Q: What surface of the target does the binder cover?

A: The target is a MoaD/ThiS family protein from Pseudomonadota. The binder, a 94-residue minibinder, lays its second and third helices across a largely hydrophobic face of strands and neighbouring loops. Structures and outcomes here are all computed, so any shift in binding is a prediction rather than a measurement.

Q: The target sequence is: MKVRIKLISPLGRPPSGFDKFGAAAVDINSDATLADILARFELTRQEPYMTLVNGESIVASERDRHVMGDGDEVTIFPPIQGG

The starting binder, our first template, is: SPEAEALVAQIEASLRELKRLGVDLPDPNIAVNVARAARRYVEQLARELEEMGPGHPKWKGKEDDFDLAMARYLQTLNIILNALEKEIAKAKAQ

This is the structural model for those sequences.
């Protein structure tokens, strides 16, 4: 199935494979979880990310149990040192 | 940008409403800090354009950078606002 990923990158160019707004479409297994998606992009390291699925926040403790649906949109906010 | 200012005001109002409703969001500061970083980057590019001046041979390239940064900033603000509005709606439905 397909999901859309958006990496919010306020200061720099998004990684290779993402457009200039940080968006990419990816093919995933039908039983993939949010944690599986984050691991694919090396986002499971010990940094605090905020993630949305279809605009709803999914807390870190639920990522392993959140099964993805076809056409889901994931938005990822990286940790930025606050002002 | 009047559009960005309006979105920021709406985001701030939504955060106040969630606090009033007793909703604890997981890590809402992460998204807000990302938006603030995007704003600072837009402001830095604006200052560089001002200092450079429109006659500079690299002006158009810098202006394009500014326009893209502003578009990304506005998109980020819209995503945050929509997420906060969904949280408010969920809280009021319960």
């Amino acid at each position: 199935m397909k999901v859309r990923i958006k990496l919010i990158s306020p200061l720099g160019r998004p990684p290779s494979g993402f457009d200039k707004f940080g968006a990419a479409a990816v093919d995933i297994n039908s039983d993939a979880t949010l944690a599986d998606i984050l691991a694919r992009f090396e986002l499971t390291r010990q940094e605090p990310y905020m993630t949305l699925v279809n605009g709803e926040s999914i807390v870190a403790s639920e990522r392993d149990r959140h099964v993805m649906g076809d056409g889901d949109e994931v938005t990822i906010f990286p940790p930025i040192q606050g002002g | 940008s009047p559009e960005a200012e309006a979105l920021v005001a709406q985001i701030e109002a939504s955060l106040r409403e969630l606090k009033r409703l007793g909703v604890d969001l997981p890590d809402p500061n992460i998204a807000v800090n990302v938006a603030r970083a995007a704003r600072r980057y837009v402001e830095q590019l604006a200052r560089e354009l001002e200092e450079m001046g429109p006659g500079h041979p690299k002006w158009k390239g810098k202006e394009d950078d500014f326009d893209l940064a502003m578009a990304r900033y506005l998109q980020t603000l819209n995503i945050i606002l929509n997420a906060l509005e969904k949280e408010i709606a969920k809280a009021k439905a319960q």

What happens with lysine in place of the binder's Arg36?

A: Arg36, on helix 2, has no steady contact with the target. Predicted affinity holds level. Lysine keeps the charge and finds no lasting partner either, so the template stays.

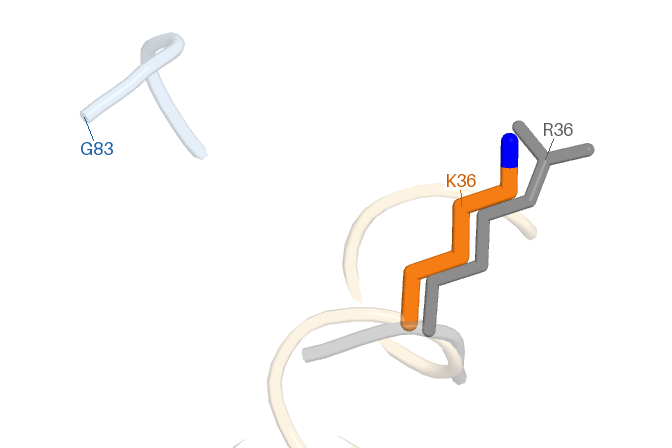
Lysine in place of Arg36 near target Gly83, with the old side chain gray, the new one orange and target residues blue. Only one of the repeated predictions is pictured each time, with dashes for its possible hydrogen bonds; the text counts only contacts that most of the models share.

Q: And serine in place of the binder's Ile80?

A: This helix 3 isoleucine rests on the target's Phe77. Predicted affinity falls. Serine only grazes the ring, probably being too small and polar to cover it. The change is dropped.

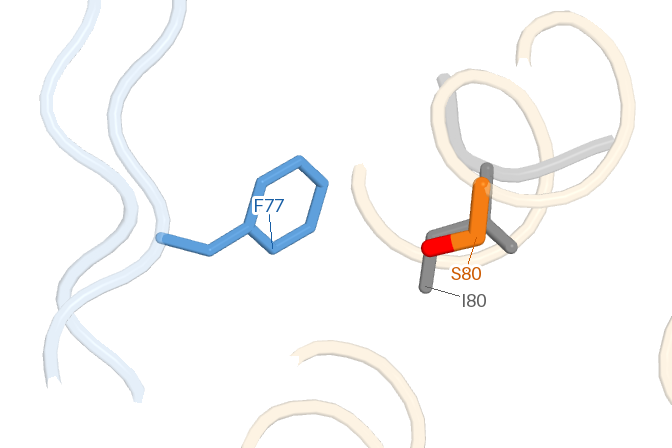
Serine in place of binder Ile80, with target Phe77.

Q: What about glycine in place of Ala31, isoleucine in place of Val34, arginine in place of Tyr41 and asparagine in place of Gln75?

A: On the target, Ala31 touches Phe77; Val34 touches Ile8, Pro10, Phe77, Pro78 and Ile80; Tyr41 touches Leu11; and Gln75 touches Lys6 and Phe21. The set is predicted to destabilize the complex and is discarded. Packing thins at all four positions, so no single change can be blamed.

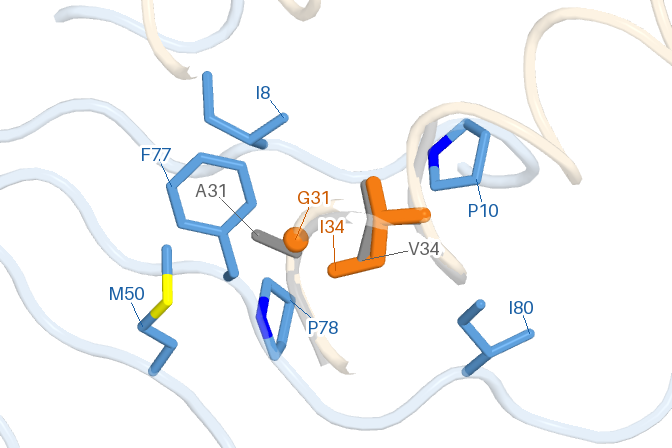
Isoleucine in place of Val34 and glycine in place of Ala31, with target Ile8, Pro10, Met50 and Phe77.

Q: Asparagine in place of Ala31?

A: Ala31, on helix 2, sits against the target's Phe77. Predicted affinity falls sharply, and the mutant has no reliable modelled position on the target. There may be too little room for a larger side chain. Alanine stays.

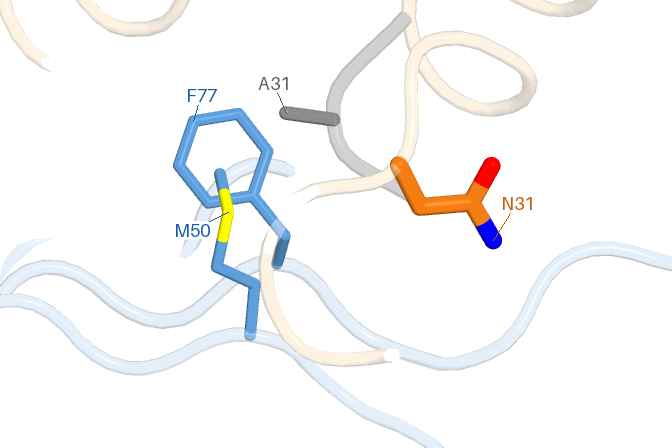
Asparagine in place of Ala31, with target Met50 and Phe77.

Q: How does arginine fare in place of Ala38?

A: Ala38 lies on the target's Pro10. The change is predicted to destabilize the complex. Arginine keeps that contact and hydrogen-bonds to the backbone of target Ser9, but the binder's Gln75 loses target Lys6. Its bulk may shift the fit, and it is not kept.

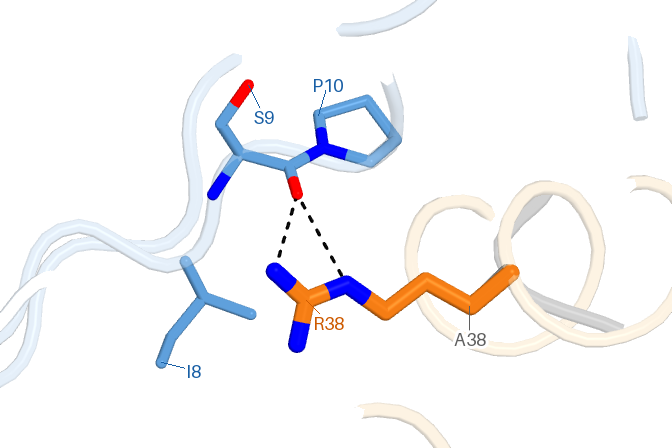
Arginine in place of Ala38, with target Ile8, Ser9 and Pro10.

Q: Tryptophan in place of Pro28?

A: Pro28, early in helix 2, makes no lasting target contact. Predicted affinity rises greatly. Tryptophan packs against the target's Met50, and its broad ring probably buries hydrophobic surface that proline left open. This mutant becomes the template.

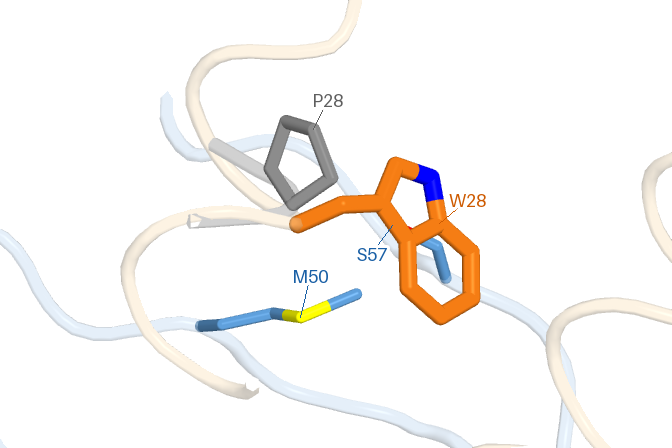
Tryptophan in place of Pro28, with target Met50 and Ser57.

Q: What of serine in place of Pro26, isoleucine in place of Val34, serine in place of Ala38 and isoleucine in place of Arg72?

A: Pro26 now has no steady partner, Val34 sits in its hydrophobic patch, and Ala38 meets target Pro10. Arg72 lies on target Phe21 and hydrogen-bonds to the backbone of Ser9, Gly12 and Lys20 there. Together the changes are predicted to stabilize the complex, making this the template. Ile72 keeps only the Phe21 contact, the other three positions are paired as before, and the binder's Gln75 gains a hydrogen bond to target Lys6. Which change helps is unresolved.

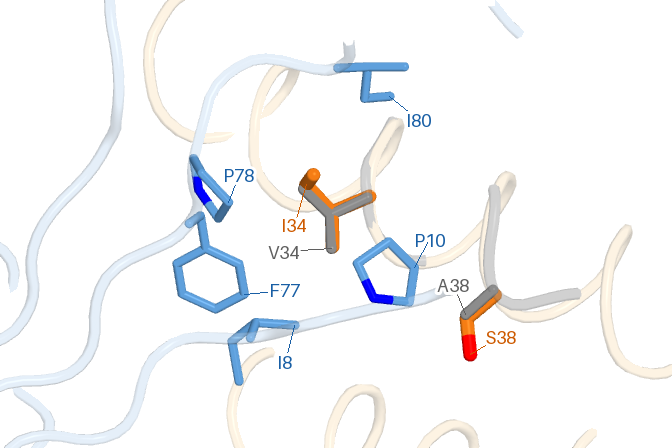
Isoleucine in place of Val34 and serine in place of Ala38, with target Ile8, Pro10, Phe77, Pro78 and Ile80.

Q: And leucine in place of Ile30, serine in place of Tyr41, valine in place of Leu68 and leucine in place of Ile80?

A: On the target, Ile30 covers Pro48, Tyr49 and Met50; Tyr41 covers Leu11; Leu68 covers Lys20 and Phe21; and the binder's Ile80 covers Phe77. Predicted affinity falls, so the template stands. Leu30 loses Met50, Leu80 loses Phe77, and Ser41 trades Leu11 for a backbone hydrogen bond to Pro10, while Val68 keeps its partners. The combined loss of packing is a plausible cause.

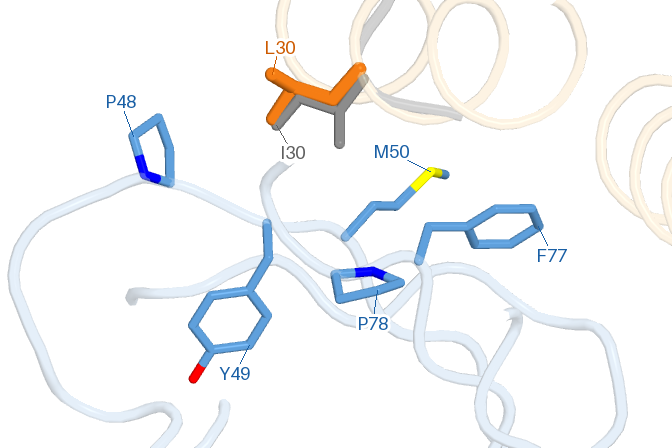
Leucine in place of Ile30, with target Pro48, Tyr49 and Met50.

Q: Leucine in place of Tyr41?

A: Tyr41, on helix 2, leans on the target's Leu11. The change is predicted to destabilize the complex severely and is dropped. Leucine still touches Leu11, so the contacts don't explain it; side-chain shape may matter.

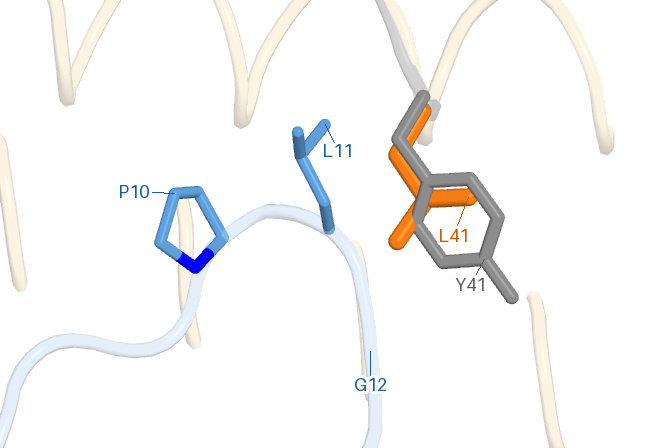
Leucine in place of Tyr41, with target Pro10, Leu11 and Gly12.

Q: What about lysine in place of Ala31, valine in place of Leu68, tryptophan in place of Ile80 and tyrosine in place of Lys86?

A: Ala31 and the binder's Ile80 both meet target Phe77, Leu68 meets target Lys20 and Phe21, and Lys86 hydrogen-bonds to the backbone of target Asn54. Predicted affinity falls steeply, and no dependable arrangement of the complex emerges. Crowding around Phe77 is plausible, though no change is isolated. None is kept.

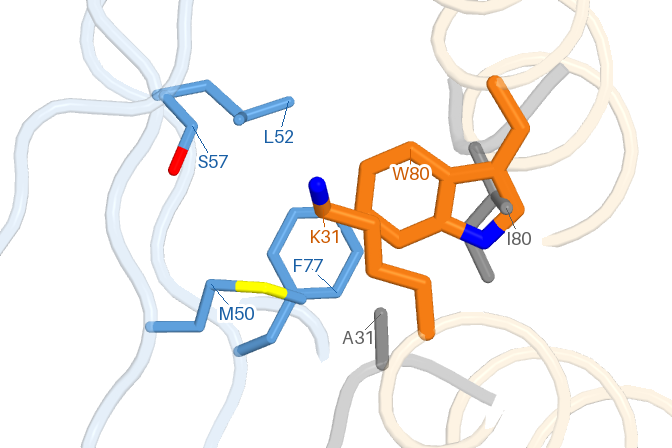
Lysine in place of Ala31 and tryptophan in place of binder Ile80, with target Met50, Leu52, Ser57 and Phe77.

Q: Histidine in place of Tyr41?

A: The tyrosine's partner is again target Leu11. Predicted affinity is essentially unchanged. Histidine keeps the contact, suggesting that another flat ring can serve where leucine cannot. The template retains tyrosine.

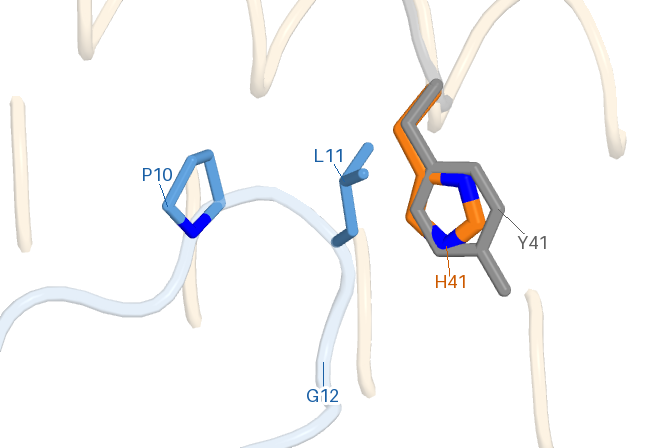
Histidine in place of Tyr41, with target Pro10, Leu11 and Gly12.

Q: Arginine in place of Glu87?

A: Glu87, on helix 3, just brushes the target's Ser57. Reversing the charge is predicted to make little difference. Arginine is equally peripheral, which probably explains the tolerance. Glutamate stays.

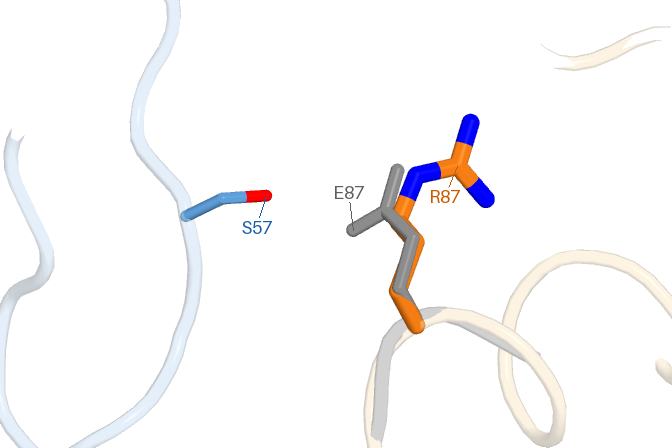
Arginine in place of Glu87, with target Ser57.

Q: How about aspartate in place of Tyr41?

A: This removes the ring lying on target Leu11. Predicted affinity falls a long way. Aspartate touches Leu11 and hydrogen-bonds to its backbone, but the binder's Ile79 loses target Phe77. A short, charged group is probably a poor substitute for a ring, and it is discarded.

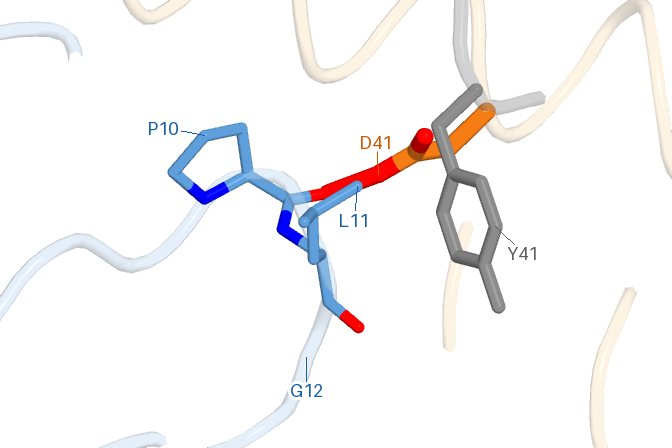
Aspartate in place of Tyr41, with target Pro10, Leu11 and Gly12.

Q: Lysine in place of Asn33?

A: Asn33, on helix 2, scarcely reaches the target's Ile80. The mutant leaves predicted affinity about level. Lysine's contact is just as faint, and although the binder's Ile30 loses target Met50, no cost is apparent. The template stays.

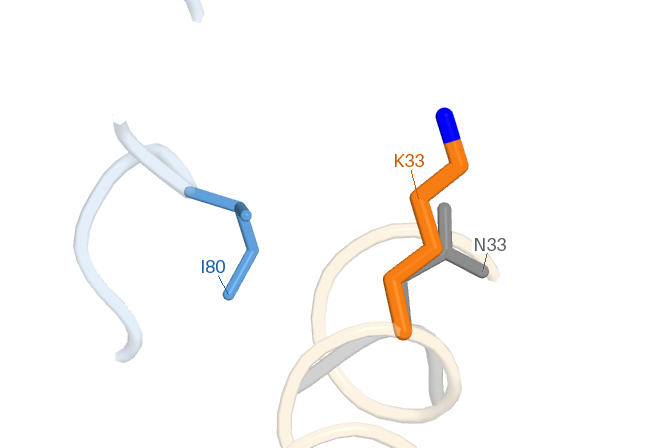
Lysine in place of Asn33, with target Ile80.

Q: Aspartate in place of Ile34?

A: Ile34 nestles among the target's Ile8, Pro10, Phe77, Pro78 and Ile80. Predicted affinity barely moves. Aspartate keeps those partners, with some contacts shifting elsewhere. A charge in such hydrophobic surroundings would usually be costly, and the contacts don't explain the tolerance. Isoleucine remains.

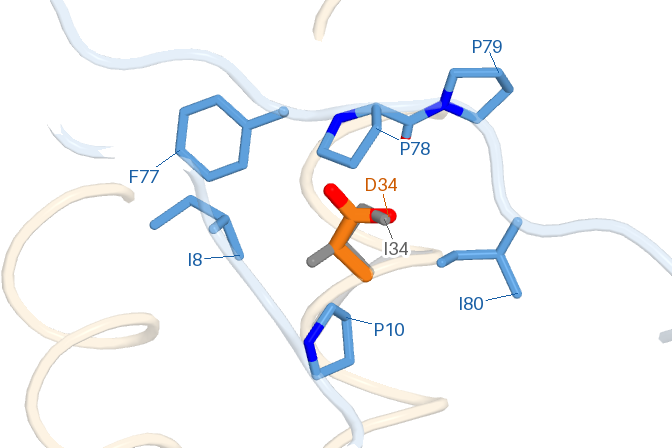
Aspartate in place of Ile34, with target Ile8, Pro10, Phe77, Pro78 and Ile80.

Q: Glutamine in place of Asn33?

A: The asparagine only skims target Ile80. The change is predicted neither to stabilize nor to destabilize the complex appreciably. Glutamine skims it too, so this position seems to contribute little. Asparagine is retained.

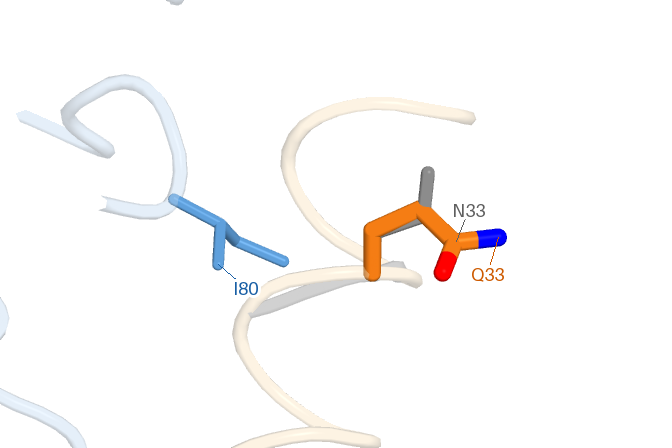
Glutamine in place of Asn33, with target Ile80.

Q: Leucine in place of Ala31?

A: Alanine's methyl group meets target Phe77. Leucine is predicted to destabilize the complex strongly and is dropped. It reaches both Met50 and Phe77, but the binder's Ile30, Ile34 and Ala71 lose target Met50, Ile8 and Phe21 respectively. Since polar asparagine also fares badly, size is the likely problem.

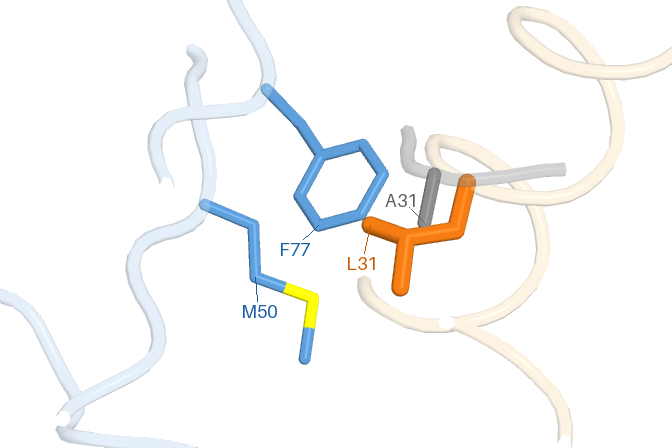
Leucine in place of Ala31, with target Met50 and Phe77.

Q: Which design comes out best overall?

A: The template carrying Ser26, Trp28, Ile34, Ser38 and Ile72. Its predicted affinity is far above the starting binder's, and its interface is modelled with confidence.

Its sequence is: SPEAEALVAQIEASLRELKRLGVDLSDWNIAVNIARASRRYVEQLARELEEMGPGHPKWKGKEDDFDLAMAIYLQTLNIILNALEKEIAKAKAQ

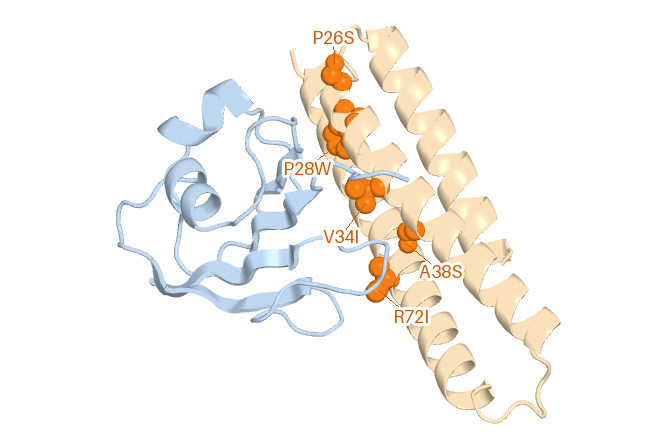
The final complex, with the target pale blue, the binder pale orange and side chains that differ from the start as orange spheres.

Q: What does this target want from a binder?

A: The predictions favor hydrophobic coverage that fits closely. Binder Trp28 against target Met50 is the clearest gain, with Ile30 alongside. Around target Phe77, they favor a small alanine at binder position 31 and isoleucine at 80, supported by Ile79. Position 41 suits a ring, tyrosine or histidine, against target Leu11, and position 38 suits a small residue against target Pro10.

Binder Leu68, Ala71 and Ile72 cover target Phe21, while Gln75, Lys86 and Lys90 make polar links to target Lys6, Asn54 and Glu56, though none of these is tested alone. Binder positions 33, 36 and 87 tolerate the polar changes tried, and 34 accepts aspartate despite its many neighbours.

The predictions argue against bulk at 31, arginine at 38, serine at 80, and leucine or aspartate at 41, even where the change adds a hydrogen bond.